Scientist: The target is a bacterial arsenate reductase, with this sequence: MPQVQFIHYPKCSTCRNAKKYIESKGFQVQERHIVDEPLNKQELRDLIAKSGLDIRKWFNTSGQKYRELGLKDKIGSMSEDELITLLVSDGMLVKRPVIRYGDRVTVGFKQEAVDQVLQA

The starting nanobody is: QGQLVESGGGLVQPGGSLRLSCADAGDPSTIIYMAWYRQAPGKERELVARILLFGLTDYADFVKGRFTISRDNAKSTLYLQMNSLKPEDTAMYYCARRSFIDSTGNPRDYWGQGTRVTVSA

Predicted starting complex, target first:
């Protein structure tokens, strides 16, 4: 069975729904806990580059930690190195799930985006 | 190596104040954040306050504006100003630092030995 890298917070309903969808398409997931097995700086840079998304799209903007740190007003003026450092600092700041298959990466659960990642 | 040394704990009356200090010999260029945690008897260690880059701060709900975290970059010292202390603030207080440890940017947490705070009449 083809394996998909799945970096998630297991208690998140969006993550559970995404996992079920990926499995319904005949894929197995290789799970990694976003908090307990944190991404390092190099891993984050690689995944962001493969996603083709602006690094700011990688933040969990609906999250309590994002709100508590006041990042809405600050994120636009920060450098990429500073943004990477924030994402390493606390896995709860990272948008989840992070889904990778081969060289394709998406974040969050939007069926169309996941379908594009899963296409071999 | 990665030494964190807390001081400033002690016995104080309810409503009183203490200022905790944490001396950090670590390389400031590698620091992701610094934090204070506490552990009361029979309870799990819990975050009190955290200071990140650009002075971004994060406080536990129970702090309710009573505590202020700050860092003096010139002295490489982290502070926790604790005001309006209550008996439930009685705990061992730990200084913590999260730093990058290698070129791939792996994070690691470092802990001090703790300083005791006791709030009682």

All structures and binding outcomes here come from computed models of the complex, not from measurements.

The first candidate carries N106R in the binder's CDR3, numbering sequentially along each chain. How does it compare with the start?

Colleague: Predicted affinity falls, so the start remains the reference, our best design so far. Binder Asn106 lies against target Asn40 and hydrogen-bonds to it, whereas the arginine variant has no reliable pose. A long, charged side chain probably cannot reproduce that compact polar pairing.

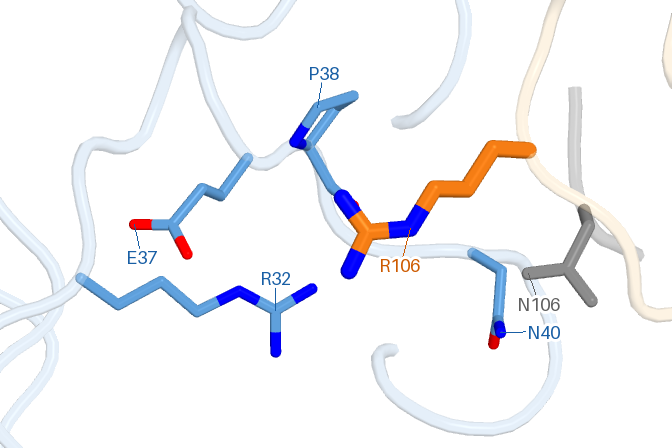
N106R near target Pro38 and Asn40, with the old side chain gray, the new one orange and target residues blue. Here and below, any dashes link polar atoms that lie close in one sampled model; the text goes by what most predictions agree on, which may be fewer bonds.

Scientist: What does R50Q in CDR2 do?

Colleague: It makes a poorer predicted binder. Binder Arg50 forms a salt bridge with target Asp90, despite the target's positive Lys65 nearby. With glutamine the binding geometry is uncertain, but losing the bridge seems to outweigh any relief from repulsion.

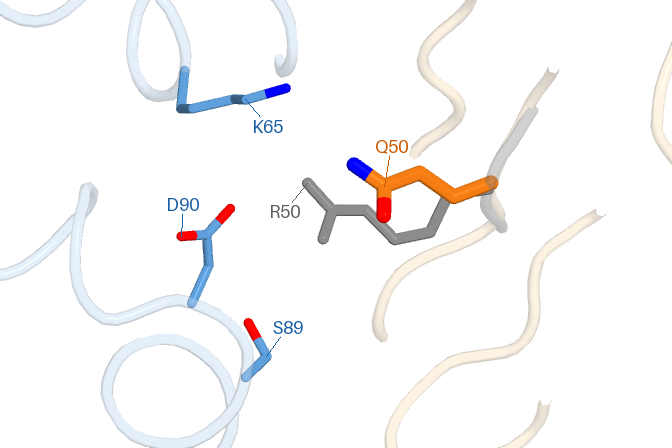
R50Q overlaid on the reference pose, beside target Lys65 and Asp90.

Scientist: And L56E, in the same loop?

Colleague: That candidate is predicted to bind more weakly. Binder Leu56 rests against target Lys74 and Leu86. Glutamate could in principle pair with the lysine, but no convincing arrangement emerges, perhaps because a charge is costly beside the target's leucine.

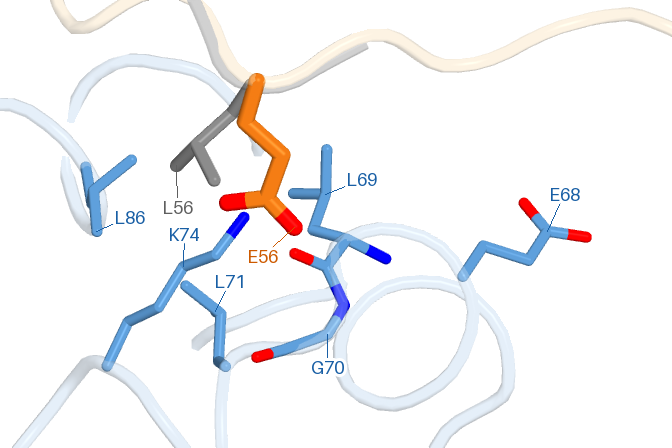
L56E overlaid on the reference pose, near target Lys74 and Leu86.

Scientist: How about L52T, also in CDR2?

Colleague: Predicted affinity is lower. Binder Leu52 only grazes target Leu69, Leu86 and Ser89, yet the threonine variant cannot be placed with confidence. Such light contacts do not readily explain the result.

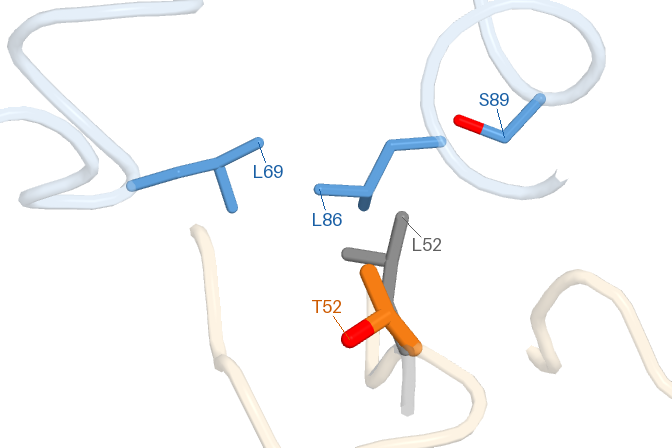
L52T overlaid on the reference pose, with target Leu69, Leu86 and Ser89.

Scientist: What happens with T104V in CDR3?

Colleague: Predicted affinity rises sharply, and this becomes the reference. Like threonine, valine makes backbone hydrogen bonds with target Lys41 and Gln42 and leans on Gln42. Elsewhere, binder Pro107 gains contact with target Pro38, while binder Ile32 loses target Thr85. Exchanging a hydroxyl for a methyl keeps the branched shape and may make water easier to shed, though the contacts alone hardly explain so large a gain.

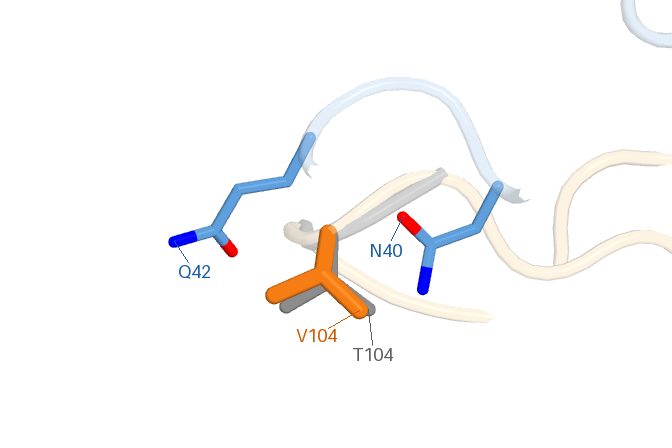
T104V beside target Asn40 and Gln42.

Scientist: With Val104 carried forward, how does L52D in CDR2 fare?

Colleague: It is predicted to be harmful. Leucine brushes target Leu69, Leu86 and Ser89, while aspartate keeps only a faint contact with Leu86. Together with the threonine result, this suggests that polar side chains suit these largely greasy surroundings poorly.

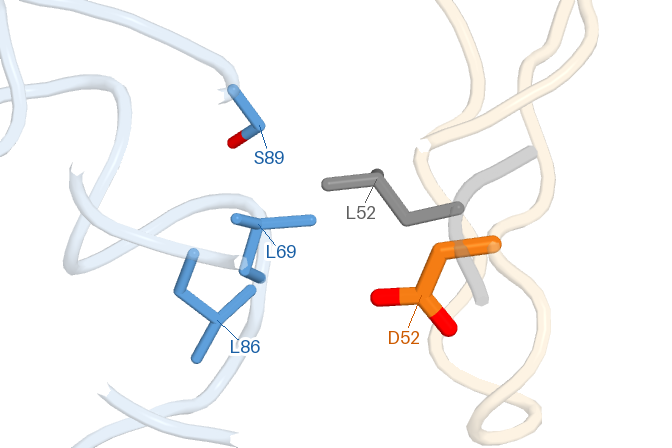
L52D among target Leu69, Leu86 and Ser89.

Scientist: What about L56Q in CDR2?

Colleague: Predicted affinity falls steeply. Leucine's packing against target Lys74 and Leu86 gives way to an ill-defined complex. Glutamine is neutral, so charge is probably not the whole problem with glutamate: both replace a hydrophobic tip with a polar one.

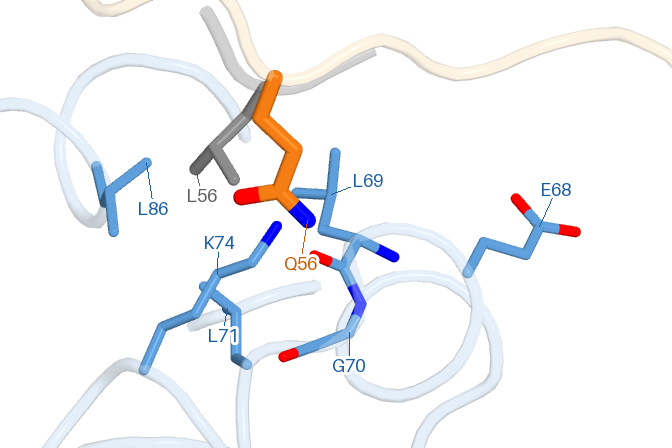
L56Q overlaid on the reference pose, near target Leu71, Lys74 and Leu86.

Scientist: The next candidate combines T57I in CDR2 with F100Y in CDR3. What is the outcome?

Colleague: It is a better predicted binder, and both substitutions join the reference. Binder position 57 just skims target Glu68 and Leu69 either way. Tyrosine keeps phenylalanine's packing with target Lys41, Thr85 and Val88 and adds a hydrogen bond to Thr85, which binder Ile32 also contacts again. That bond may help, but neither substitution can be credited alone.

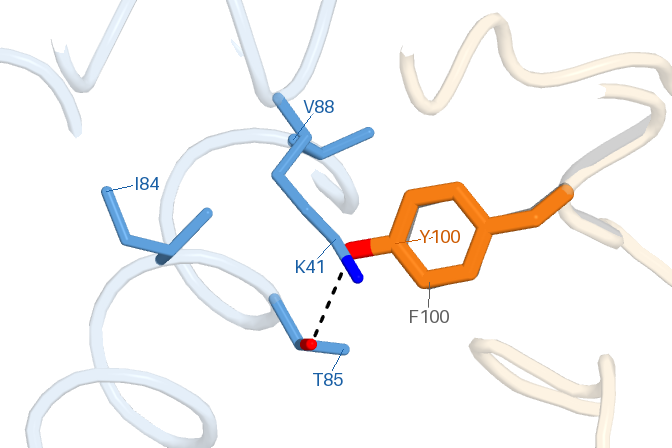
F100Y with target Lys41, Thr85 and Val88.

Scientist: How does R50Y in CDR2 compare with that reference?

Colleague: It is predicted to bind far more weakly. Tyrosine cannot replace arginine's salt bridge to target Asp90, and the variant has no dependable placement. Bulk and a hydroxyl apparently do not make up for the positive charge.

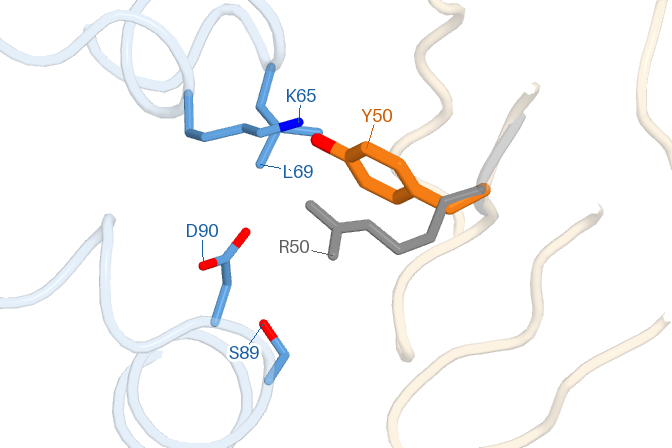
R50Y overlaid on the reference pose, beside target Lys65 and Asp90.

Scientist: And Y100H in CDR3?

Colleague: Predicted affinity is much lower. Histidine still meets target Lys41 and Val88 but loses tyrosine's packing and hydrogen bond with Thr85. Binder Ile32 also loses that threonine, and binder Gly105 loses its backbone hydrogen bond to target Lys41. The smaller, more polar ring may support the loop less well.

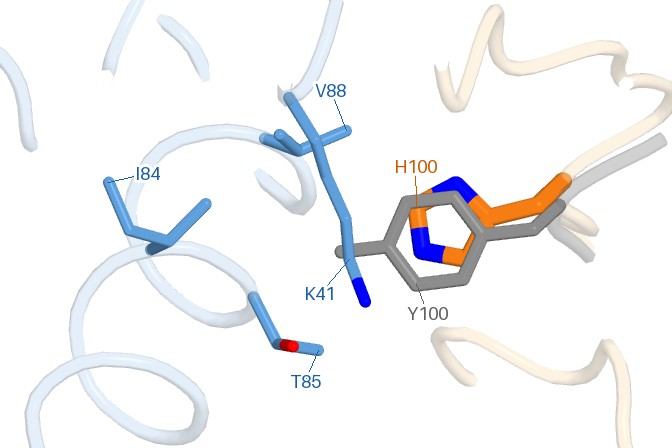
Y100H near target Lys41, Thr85 and Val88.

Scientist: What comes of I32L in CDR1?

Colleague: This candidate is predicted to bind more tightly and becomes the reference. Isoleucine sits against target Thr85 and Ser89, whereas leucine only brushes them and Val88. However, binder Phe54, Leu56 and Arg98 gain packing with target Leu86, Leu71 and Ser89, respectively. Moving the side chain's branch may let the other loops settle closer. Binder Tyr100 loses its hydrogen bond to target Thr85, so that bond appears dispensable.

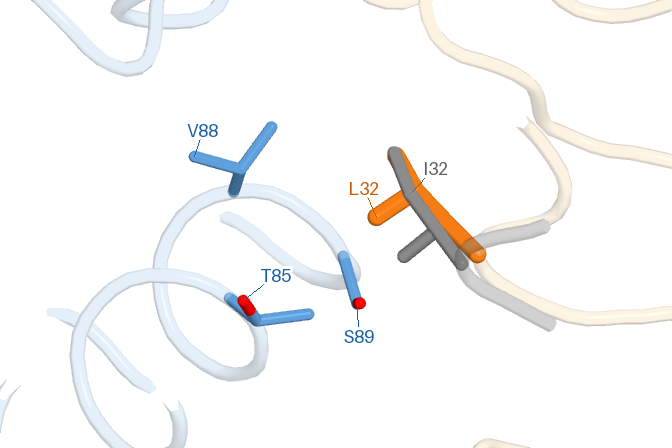
I32L beside target Thr85, Val88 and Ser89.

Scientist: Keeping Leu32, what does L56T in CDR2 do?

Colleague: It gives a much poorer predicted binder. Binder Leu56 now nestles among target Leu71, Lys74 and Leu86, and with threonine the pose is unresolved. Threonine is probably too short and polar for that patch.

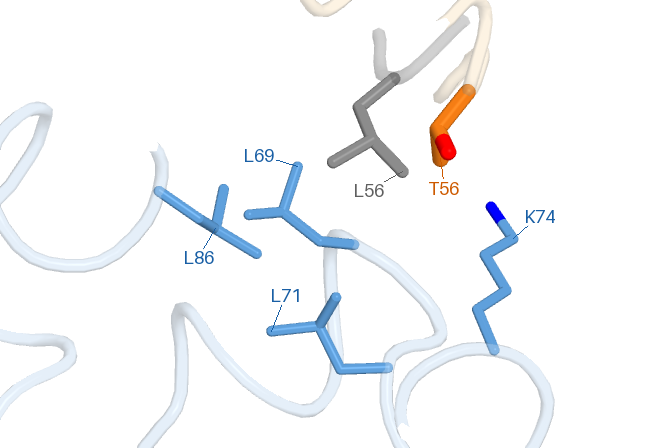
L56T among target Leu71, Lys74 and Leu86.

Scientist: How do F54G in CDR2 and N106D in CDR3 fare together?

Colleague: The pair is predicted to be very harmful, and its docking is uncertain. Glycine removes the ring covering target Met78, Glu82, Thr85 and Leu86. Aspartate puts a charge where a neutral amide hydrogen-bonds to target Asn40. Either or both could be responsible.

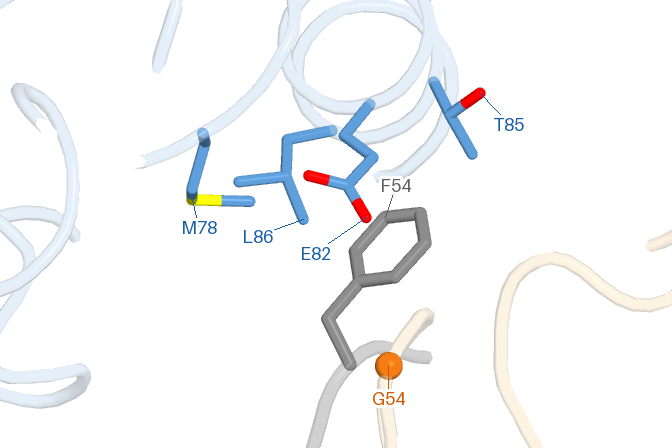
F54G overlaid on the reference pose, with target Met78, Glu82, Thr85 and Leu86.

Scientist: What about F54M in CDR2 with P107Y in CDR3?

Colleague: Predicted affinity falls. Methionine keeps target Met78 and Glu82 but loses Thr85 and Leu86, although binder Leu53 picks up that threonine. Tyrosine contacts target Pro38 and Val88, as proline does. Losing phenylalanine's broad face is a plausible cause, but so is losing proline's rigidity.

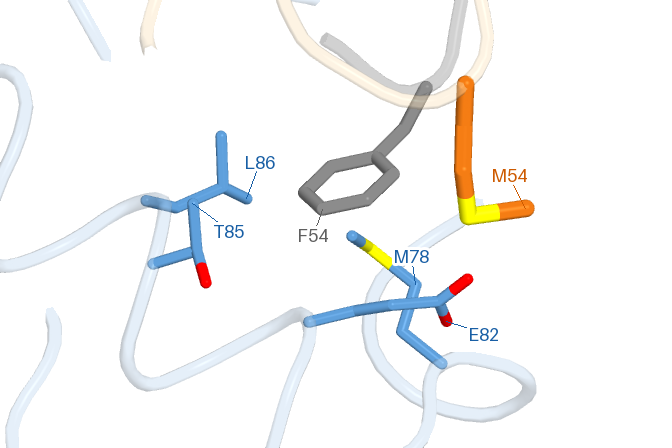
F54M near target Met78, Glu82, Thr85 and Leu86.

Scientist: And L56V in CDR2?

Colleague: That variant is predicted to bind much more weakly. Valine touches target Leu69 instead of Leu71, Lys74 and Leu86. Binder Leu52 loses target Leu69, and binder Phe54 loses target Met78 and Leu86. Hydrophobicity alone seems insufficient, and leucine's reach and shape probably matter too.

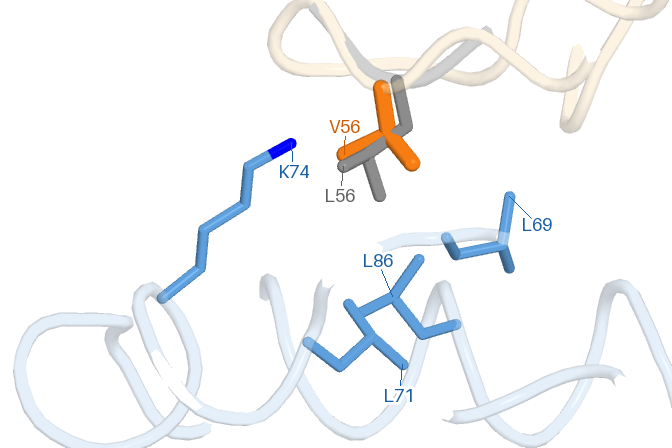
L56V with target Leu69, Leu71, Lys74 and Leu86.

Scientist: What follows from I57L in CDR2 plus G105R in CDR3?

Colleague: Predicted affinity is far lower, with no trustworthy pose. Binder Ile57 scarcely reaches target Leu69, while binder Gly105 makes a backbone hydrogen bond with target Lys41. Arginine might crowd or strain that stretch of backbone, but its effect cannot be separated from that of I57L.

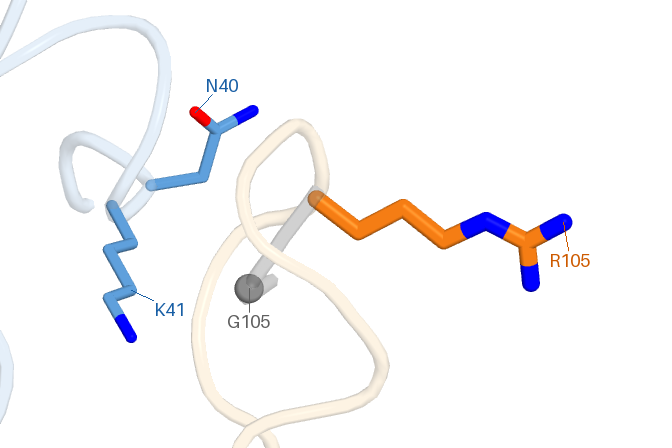
G105R overlaid on the reference pose, beside target Asn40 and Lys41.

Scientist: How does R50D in CDR2 turn out?

Colleague: It is a far poorer predicted binder, and its orientation is unclear. Aspartate might attract target Lys65, but it replaces arginine's salt bridge to target Asp90 with likely repulsion. As with glutamine and tyrosine, the missing positive charge is a probable cause.

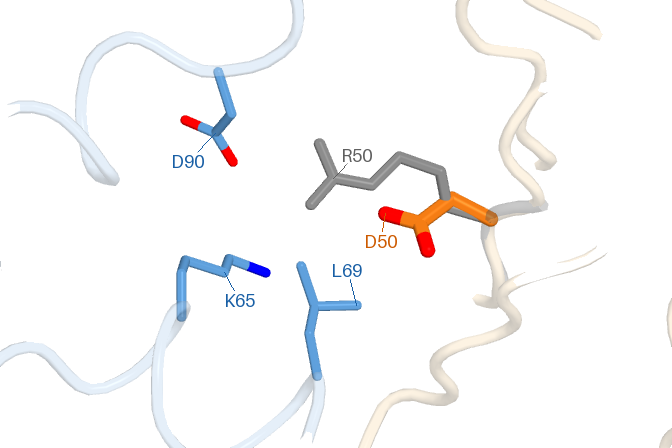
R50D overlaid on the reference pose, near target Lys65 and Asp90.

Scientist: Which design is best overall?

Colleague: The one carrying I32L, T57I, F100Y and T104V. Its predicted affinity is far higher than the start's, and its interface is modeled with confidence. Its sequence is: QGQLVESGGGLVQPGGSLRLSCADAGDPSTILYMAWYRQAPGKERELVARILLFGLIDYADFVKGRFTISRDNAKSTLYLQMNSLKPEDTAMYYCARRSYIDSVGNPRDYWGQGTRVTVSA

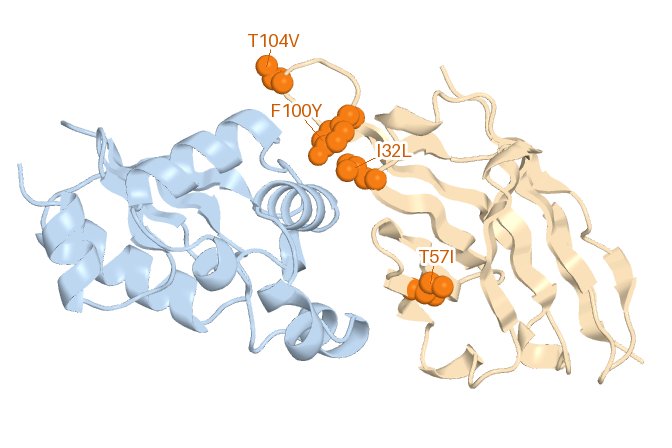
The final complex, with the target pale blue, the binder pale orange and side chains differing from the start as orange spheres.

Scientist: So what does this target want from a binder?

Colleague: In CDR2, the predictions favor a positive Arg50 facing target Asp90, alongside well-fitted hydrophobic side chains. Binder Leu52 meets target Leu69, binder Phe54 covers the surface around target Met78 and Leu86, and binder Leu56 reaches target Leu71, Lys74 and Leu86. In CDR1, leucine is preferred to isoleucine at position 32.

In CDR3, they favor nonpolar Val104, which joins Gly105 in pairing with the target's backbone around Lys41, and a large aromatic ring at position 100 against target Lys41 and Val88. Binder Asn106 supplies a small, neutral partner for target Asn40. Support for Phe54, Ile57, Gly105 and Pro107, and for tyrosine over phenylalanine at 100, comes only from paired substitutions.

The predictions argue against removing the binder's positive charge at 50, making 52 or 56 polar, shortening 56, or placing histidine at 100 or arginine at 106.